Antibody variants against human CHCHD7

The starting design is an antibody Fv that sits against the helices of human CHCHD7 (coiled-coil-helix-coiled-coil-helix domain-containing protein 7), mainly through its heavy-chain loops CDR-H2 and CDR-H3.

Target: MPSVTQRLRDPDINPCLSESDASTRCLDENNYDRERCSTYFLRYKNCRRFWNSIVMQRRKNGVKPFMPTAAERDEILRAVGNMPY

Starting design: VH: EVQLVESGAEVKKPGSSVKVSCKASGGTFSSYAISWVRQAPGQGPEWMGMIIPIFGGTKYAQKFQGRVTITADDFAGTVYMELSSLRSEDTAMYYCARDDFSKWYYFDVWGKGTTVTVSS VL: QSVLTQPPSVSAAPGQKVTISCSGSSSNIGSNYVNWYQQLPGTAPKLLIYDNNKRPSGIPDRFSGSKSGTSATLGITGLQTGDEANYYCGTKDVSEYAGVVFGGGTKLTVL

Co-folded model of the target and the binder:
């Protein structure tokens, strides 16, 4: 099985990879002071919320895979227009 | 409903290490920091450190710096705490506890705890 | 050895009220929200009050919290025998090495 690190870096599995990397970078740069990174955490949480809503809609409609692939997510984001997170 | 479950009780000799796990039932840690908090008999809780599993960042209390390591297997939804160079003063109940990392450090769910006993 | 100072014990009769104090410093209570935990005998702590004065779902309004300066207070009215427990205050400390700090606990006896 792929390692935990490989799965977290897989763009087809992790829709919020860029947002999680930004949050990690903020923590590293700020001596792990969570309070200085709250904007990054909010962006990550909004990212997760958005894609979870898409997964729920795809489940309801029987569309697989339930988590869209990276390519499918790019198309969805283009259709939305403004970045939803 | 989310429950946190620590691994089973351990009896250890001085100078050894212990590694305790904490797993969420019915969920993952994707929105949470996980702290380890210990409580020696008759004493108040003592915060040891935390990890934010999805981001990988850790922070340790000064008292435990150099002896404690907190890691996560985010795929499995499991957090680990390893405490090294054990001594009798480390005998305590060990809890994992979670807080929403975007809120203000209140632990809304605690594990049932696991006992680590250090004796010769 | 606790960073936050609480009285070691309080007692009152059923139906009465008590307050439990928690004293800290500008780096902890003075700068951060205070939380309270109830620990019934033989159990893990349970969140009772968060963000100084808010109750999680399921906690009755006879439990209340307040903060002033570097001190916090837990109030319990209408005491019941089931309230017999240890009560801990906790908060973040902004000093570089402290992280989260707790009180030593207050044992409530309902006589």
């Amino acid at each position: 099985m792929p390692s935990v690190t490989q799965r977290l870096r897989d763009p087809d599995i992790n829709p919020c990879l860029s947002e999680s990397d930004a949050s990690t970078r903020c923590l590293d740069e700020n001596n792990y002071d969570r309070e200085r990174c709250s904007t990054y955490f909010l962006r990550y949480k909004n990212c997760r919320r958005f894609w979870n809503s898409i997964v729920m809609q795809r489940r309801k409609n029987g569309v697989k895979p339930f988590m869209p692939t990276a390519a499918e997510r790019d198309e969805i984001l283009r259709a939305v227009g403004n970045m939803p997170y | 409903e989310v429950q946190l479950v620590e691994s089973g009780a351990e009896v250890k000799k001085p100078g050894s290490s212990v590694k305790v796990s904490c797993k969420a039932s019915g969920g993952t840690f994707s929105s949470y920091a996980i702290s380890w908090v210990r409580q020696a008999p008759g004493q108040g809780p003592e915060w040891m450190g935390m990890i934010i599993p999805i981001f990988g960042g850790t922070k340790y209390a000064q008292k435990f710096q150099g002896r404690v390591t907190i890691t996560a297997d985010d795929f499995a939804g499991t957090v680990y705490m390893e405490l090294s160079s054990l001594r009798s003063e480390d005998t305590a109940m060990y809890y994992c506890a979670r807080d929403d990392f975007s809120k203000w450090y209140y632990f809304d769910v605690w594990g049932k705890g696991t006992t680590v006993t250090v004796s010769s | 050895q606790s960073v936050l100072t609480q009285p070691p014990s309080v007692s009152a009769a059923p139906g009465q009220k008590v307050t439990i104090s928690c004293s800290g410093s500008s780096s902890n209570i003075g700068s951060n929200y205070v939380n309270w935990y109830q620990q019934l005998p033989g159990t893990a702590p349970k969140l009772l009050i968060y963000d100084n004065n808010k109750r999680p779902s399921g906690i009755p309004d006879r439990f209340s919290g307040s903060k002033s300066g570097t001190s916090a207070t837990l109030g319990i009215t209408g005491l019941q025998t089931g309230d017999e427990a240890n009560y801990y205050c906790g908060t973040k400390d902004v000093s570089e090495y402290a992280g989260v700090v707790f009180g030593g606990g207050t044992k409530l006896t309902v006589l």

Antibody residues carry the prefix H: (heavy) or L: (light) and are numbered sequentially along each chain; target residues have no prefix. Every structure here, and every gain, loss or lack of change, is estimated by computation rather than measured.

In CDR-H2, H:Ile54 rests on Tyr44, while H:Phe55 lies across Ser20, Ser23, Leu27, Phe41 and Tyr44. In CDR-H3, H:Phe101 meets Phe41 and Lys45, and H:Asp99 and H:Asp100 form salt bridges with Arg34 and Lys45, respectively. This design is the first lead.

1. L:Lys92, in CDR-L3, only grazes Glu35. What does methionine in its place do? Prediction: Affinity is expected to fall, so the starting design stays. The variant has no reliably modelled pose, leaving no contacts to explain the loss.

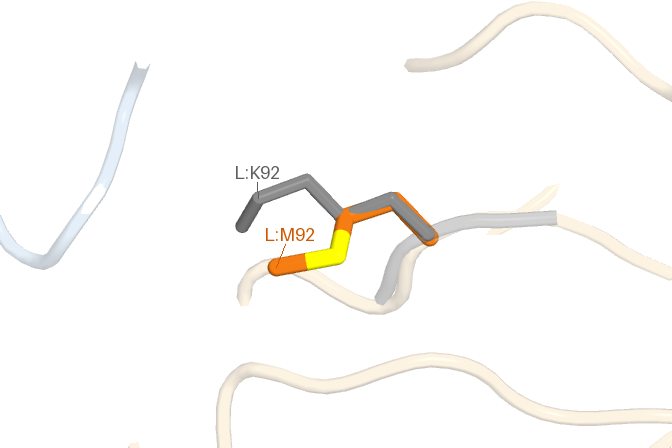
Methionine (orange) in place of L:Lys92 (gray), with the old binder overlaid on the new pose and no target residue (blue in other close-ups) near enough to draw. The close-ups each come from a single predicted structure, whose polar contacts are dashed; the discussion ignores those that don't recur across predictions.

2. H:Ile54 rests on Tyr44. How does tyrosine fare in its place? Prediction: Modelled affinity is about the same, and the mutation is not kept. The tyrosine still meets Tyr44 and hydrogen-bonds to Arg48, while H:Tyr105 stops packing against Arg34. There seems to be room for a ring, but little net benefit.

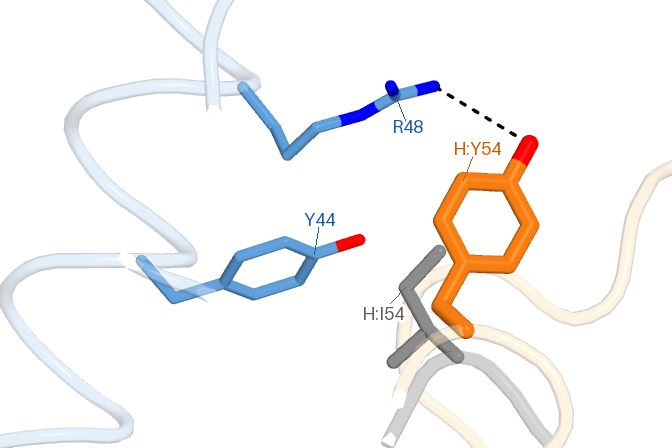
Tyrosine in place of H:Ile54, with target Tyr44 and Arg48.

3. What about tryptophan in place of L:Lys92, the lysine that brushes Glu35? Prediction: This variant is a better predicted binder and becomes the current lead. The tryptophan lies against Tyr32 in a target loop. Hydrogen bonds also appear from the backbones of H:Asp100 and H:Lys103 to Arg34, and from H:Tyr105 to the backbone of Tyr32. The broad ring may seat this loop in a way that flexible lysine and methionine cannot.

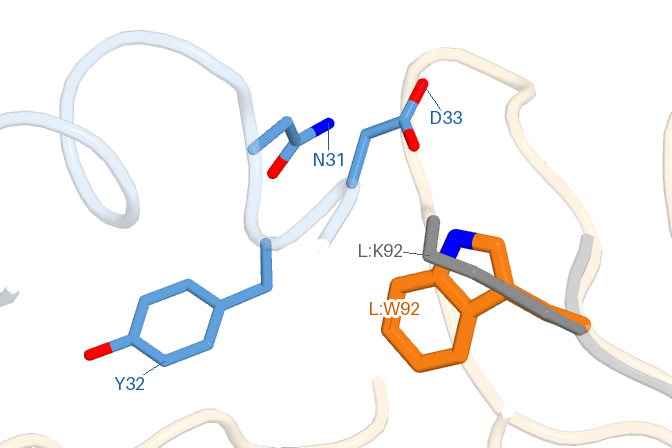
Tryptophan in place of L:Lys92, with target Asn31, Tyr32 and Asp33 and the old binder overlaid.

4. H:Phe101 contacts Phe41 and Lys45, its backbone bonding to Arg34, and H:Trp104 leans on Glu35. What follows from methionine in place of H:Phe101 and asparagine in place of H:Trp104? Prediction: The pair is expected to reduce affinity and is dropped. Methionine keeps only Phe41, asparagine hardly reaches Arg34, and CDR-H2 loses some packing. Lost aromatic surface is a plausible cause, though neither mutation is tested alone.

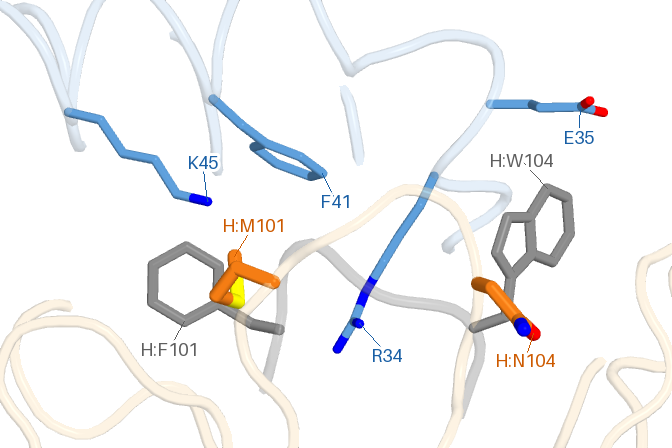
Methionine in place of H:Phe101 and asparagine in place of H:Trp104, with target Arg34, Glu35, Phe41 and Lys45.

5. H:Phe55 covers Ser20, Ser23, Phe41 and Tyr44, and H:Phe101 covers Phe41 and Lys45. What if they become methionine and serine, respectively? Prediction: Computed affinity falls steeply, and the current lead stands. No dependable pose emerges, so it is only an inference that removing both rings leaves too little packing around Phe41.

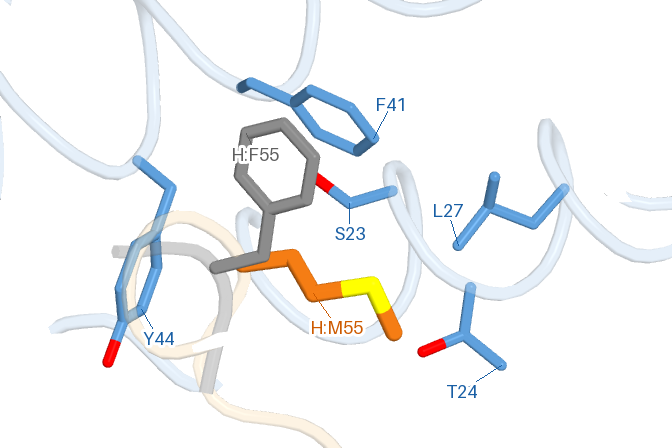
Methionine in place of H:Phe55, with target Ser23, Thr24, Leu27, Phe41 and Tyr44 and the old binder overlaid.

6. H:Gly57 scarcely reaches Tyr32, while H:Tyr105 lies against Arg34 and hydrogen-bonds to it and to the Tyr32 backbone. How does tryptophan in place of H:Gly57 fare with glutamine in place of H:Tyr105? Prediction: By the model, this variant is less likely to bind, and it is set aside. Tryptophan meets Thr24, Leu27 and Tyr32 and bonds to Asp28, but glutamine keeps only the packing against Arg34. The pose shifts, and H:Asp100 and H:Phe101 lose Lys45. Either the added bulk or the missing tyrosine bonds could be responsible.

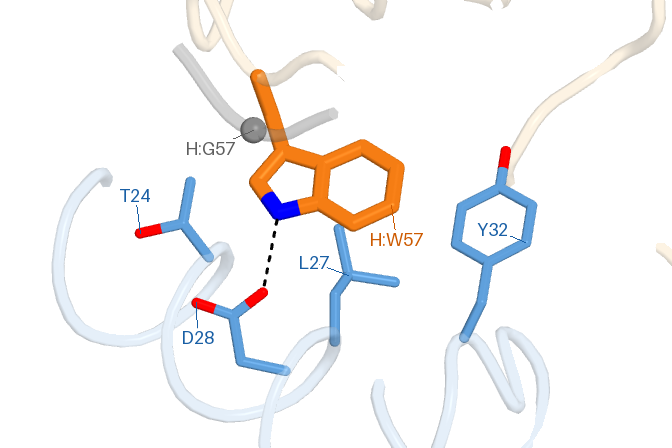
Tryptophan in place of H:Gly57, with target Thr24, Leu27, Asp28 and Tyr32.

7. What happens with lysine in place of H:Gly57, near Tyr32, and tryptophan in place of H:Phe101, against Phe41 and Lys45? Prediction: The pair is expected to enhance affinity, and both mutations join the current lead. Lysine runs along Thr24 and Tyr32 and forms a salt bridge with Asp28. Tryptophan keeps the old contacts and adds Tyr44. Either or both may outweigh the losses, which include the salt bridge from H:Asp100 to Lys45.

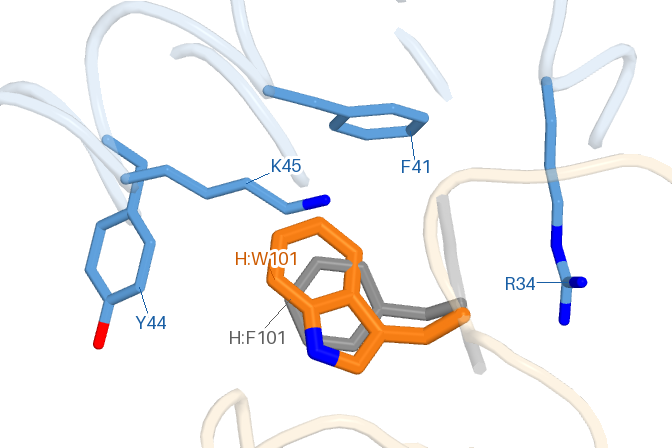
Tryptophan in place of H:Phe101, with target Arg34, Phe41, Tyr44 and Lys45.

8. H:Tyr105 hydrogen-bonds to Arg34 and the Tyr32 backbone. What does tryptophan do in its place? Prediction: Expected affinity hardly moves, and tyrosine stays. The tryptophan only skims Arg34, and light-chain backbone bonds to Asn31 disappear. The contacts do not explain why this costs so little.

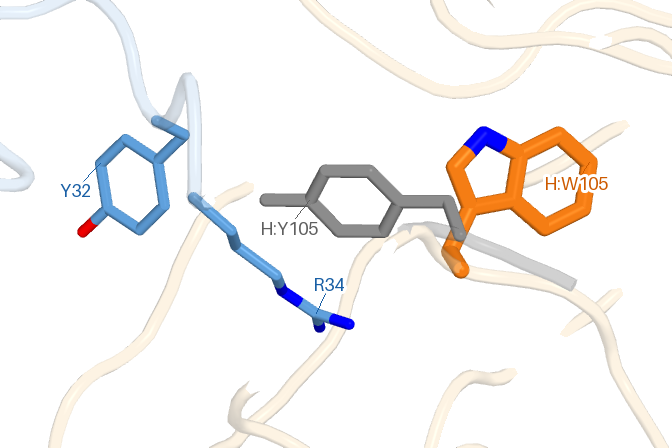
Tryptophan in place of H:Tyr105, with target Tyr32 and Arg34.

9. H:Met50, in CDR-H2, sits against Tyr32. What is the effect of arginine in its place? Prediction: The variant is a far poorer predicted binder and is not kept. Its pose is uncertain, but a bulky charged group probably fits badly where nonpolar methionine meets the tyrosine.

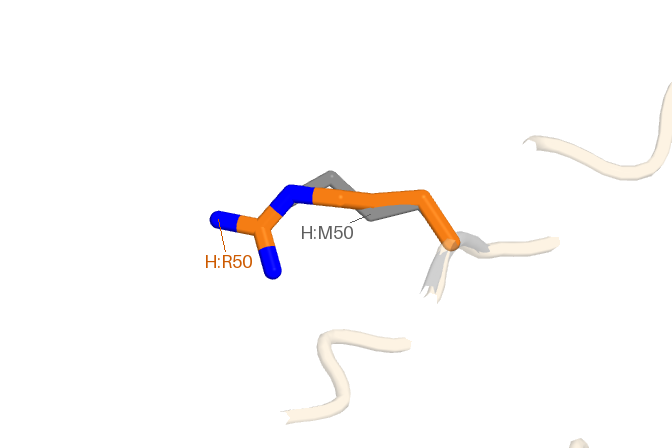
Arginine in place of H:Met50, with the old binder overlaid and no target residue near enough to draw.

10. H:Ile54 touches Tyr44, and H:Lys57 touches Thr24, Tyr32 and Asp28. What if they become glutamine and glycine, respectively? Prediction: Modelled affinity drops sharply, leaving the current lead unchanged. The model cannot place this variant reliably. Glycine necessarily gives up the salt bridge to Asp28, and polar glutamine may suit Tyr44 less well, but their shares cannot be separated.

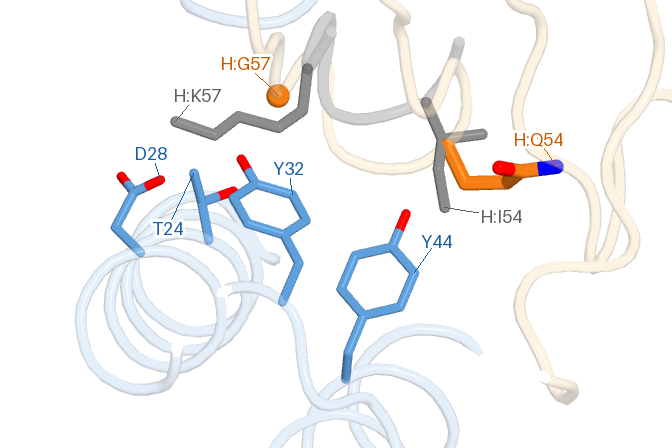
Glycine in place of H:Lys57 and glutamine in place of H:Ile54, with target Thr24, Asp28, Tyr32 and Tyr44.

11. H:Thr58 and L:Val94 make backbone hydrogen bonds to Tyr32 and Asn31, respectively. How does alanine in place of H:Thr58 fare with arginine in place of L:Val94? Prediction: Computed affinity rises, and this variant becomes the current lead. Alanine makes little contact with Tyr32, while arginine forms a salt bridge with Asp33 despite lying near the like-charged Arg36. That bridge may account for the gain, although the alanine could also contribute.

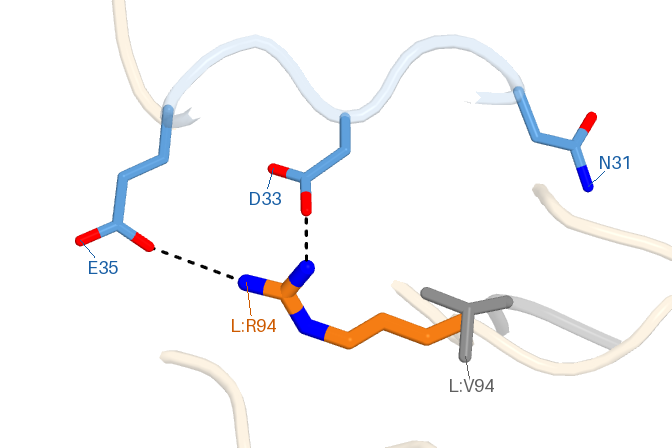
Arginine in place of L:Val94, with target Asn31, Asp33 and Glu35.

12. H:Trp101 spans Phe41, Tyr44 and Lys45, and L:Trp92 rests on Tyr32. What comes of glutamine in place of H:Trp101 and tyrosine in place of L:Trp92? Prediction: The pair is expected to reduce affinity greatly, so both tryptophans stay. Glutamine retains only the backbone bond to Arg34, and tyrosine trades packing for hydrogen bonds to the backbones of Asn31 and Tyr32. These polar contacts apparently cannot replace the lost ring packing.

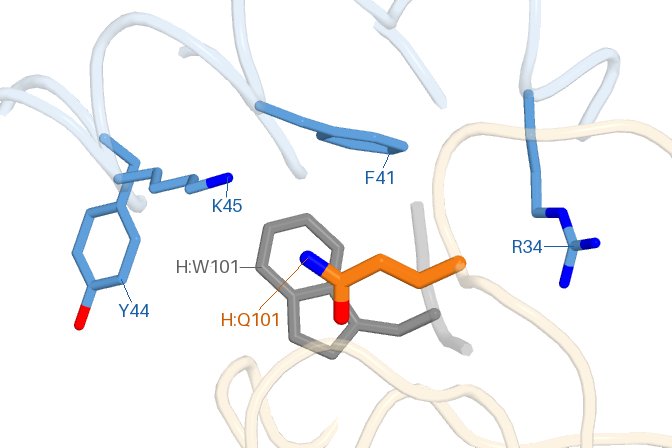
Glutamine in place of H:Trp101, with target Arg34, Phe41, Tyr44 and Lys45.

13. H:Phe55 now covers Ser20, Ser23, Thr24 and Tyr44, and L:Arg94 pairs with Asp33 near Arg36. What if they become leucine and methionine, respectively? Prediction: The variant is about as likely to bind, by the model, and the current lead is retained. Leucine keeps Ser20 and Tyr44, and methionine rests against Asp33. Relief from repulsion by Arg36 might offset the lost salt bridge, or the two mutations might offset each other.

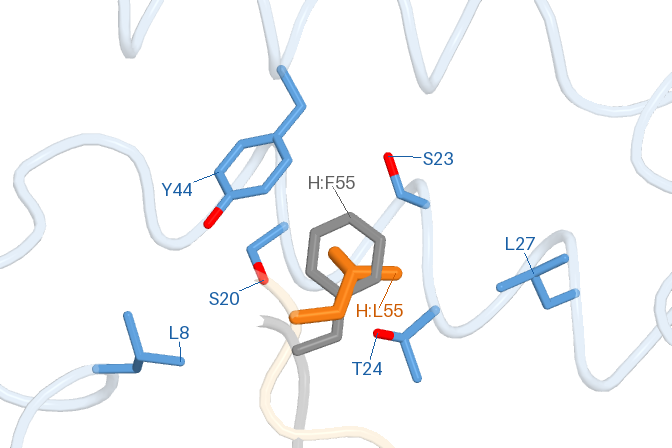
Leucine in place of H:Phe55, with target Leu8, Ser20, Ser23, Thr24, Leu27 and Tyr44.

14. H:Ile54 meets Tyr44, and H:Trp101 meets Phe41, Tyr44 and Lys45. What results from tyrosine in place of H:Ile54 and threonine in place of H:Trp101? Prediction: This is a much poorer predicted binder, and neither mutation is kept. Tyrosine reaches Tyr44, Lys45 and Arg48, but threonine touches only Arg34 and Phe41, and neighbouring H:Ser102 loses Phe41 and Lys45. Because the tyrosine alone is neutral in variant 2, the threonine is the likelier cause.

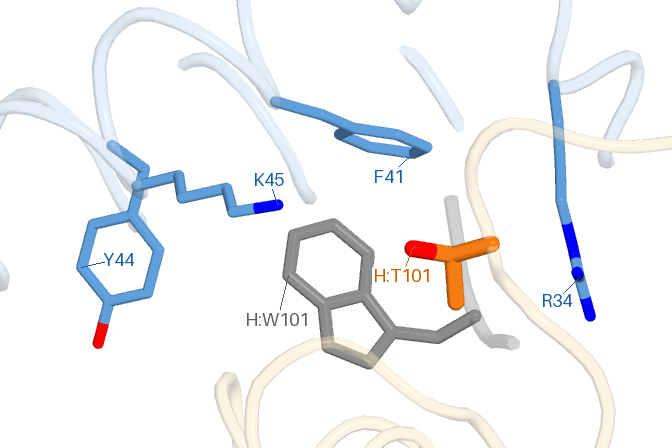
Threonine in place of H:Trp101, with target Arg34, Phe41, Tyr44 and Lys45.

The best design overall is variant 11, a far better predicted binder than the start, with a confidently modelled interface. It carries H:Lys57, H:Ala58, H:Trp101, L:Trp92 and L:Arg94.

Final design: VH: EVQLVESGAEVKKPGSSVKVSCKASGGTFSSYAISWVRQAPGQGPEWMGMIIPIFGKAKYAQKFQGRVTITADDFAGTVYMELSSLRSEDTAMYYCARDDWSKWYYFDVWGKGTTVTVSS VL: QSVLTQPPSVSAAPGQKVTISCSGSSSNIGSNYVNWYQQLPGTAPKLLIYDNNKRPSGIPDRFSGSKSGTSATLGITGLQTGDEANYYCGTWDRSEYAGVVFGGGTKLTVL

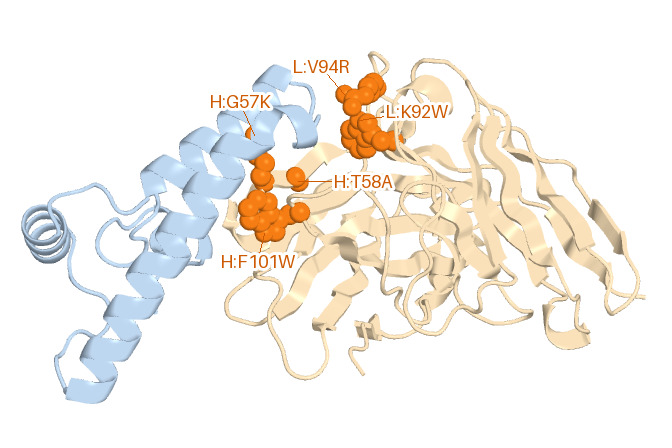
The whole final complex, with the target pale blue, the binder pale orange and side chains that differ from the start as orange spheres.

The predictions favor a binder that covers two patches. On the helical face around Phe41, Tyr44 and Lys45, they favor a large aromatic at H:101, supported by hydrophobic side chains at H:54 and H:55, where some variation is tolerated. Around Tyr32, they favor methionine at H:50 and tryptophan at L:92, the only mutation shown to raise predicted affinity on its own. Long, positive side chains at H:57 and L:94 complement Asp28 and Asp33, though each arrives with another mutation and the charge at L:94 may be dispensable. Arg34 is held by H:Asp99, H:Tyr105 and the CDR-H3 backbone.

The predictions argue against arginine at H:50, methionine at L:92, and combinations that remove the ring at H:101 or strip H:Lys57 and H:Ile54 together. Added bulk that gains contacts, as at H:54 or H:57, does not necessarily make a better predicted binder.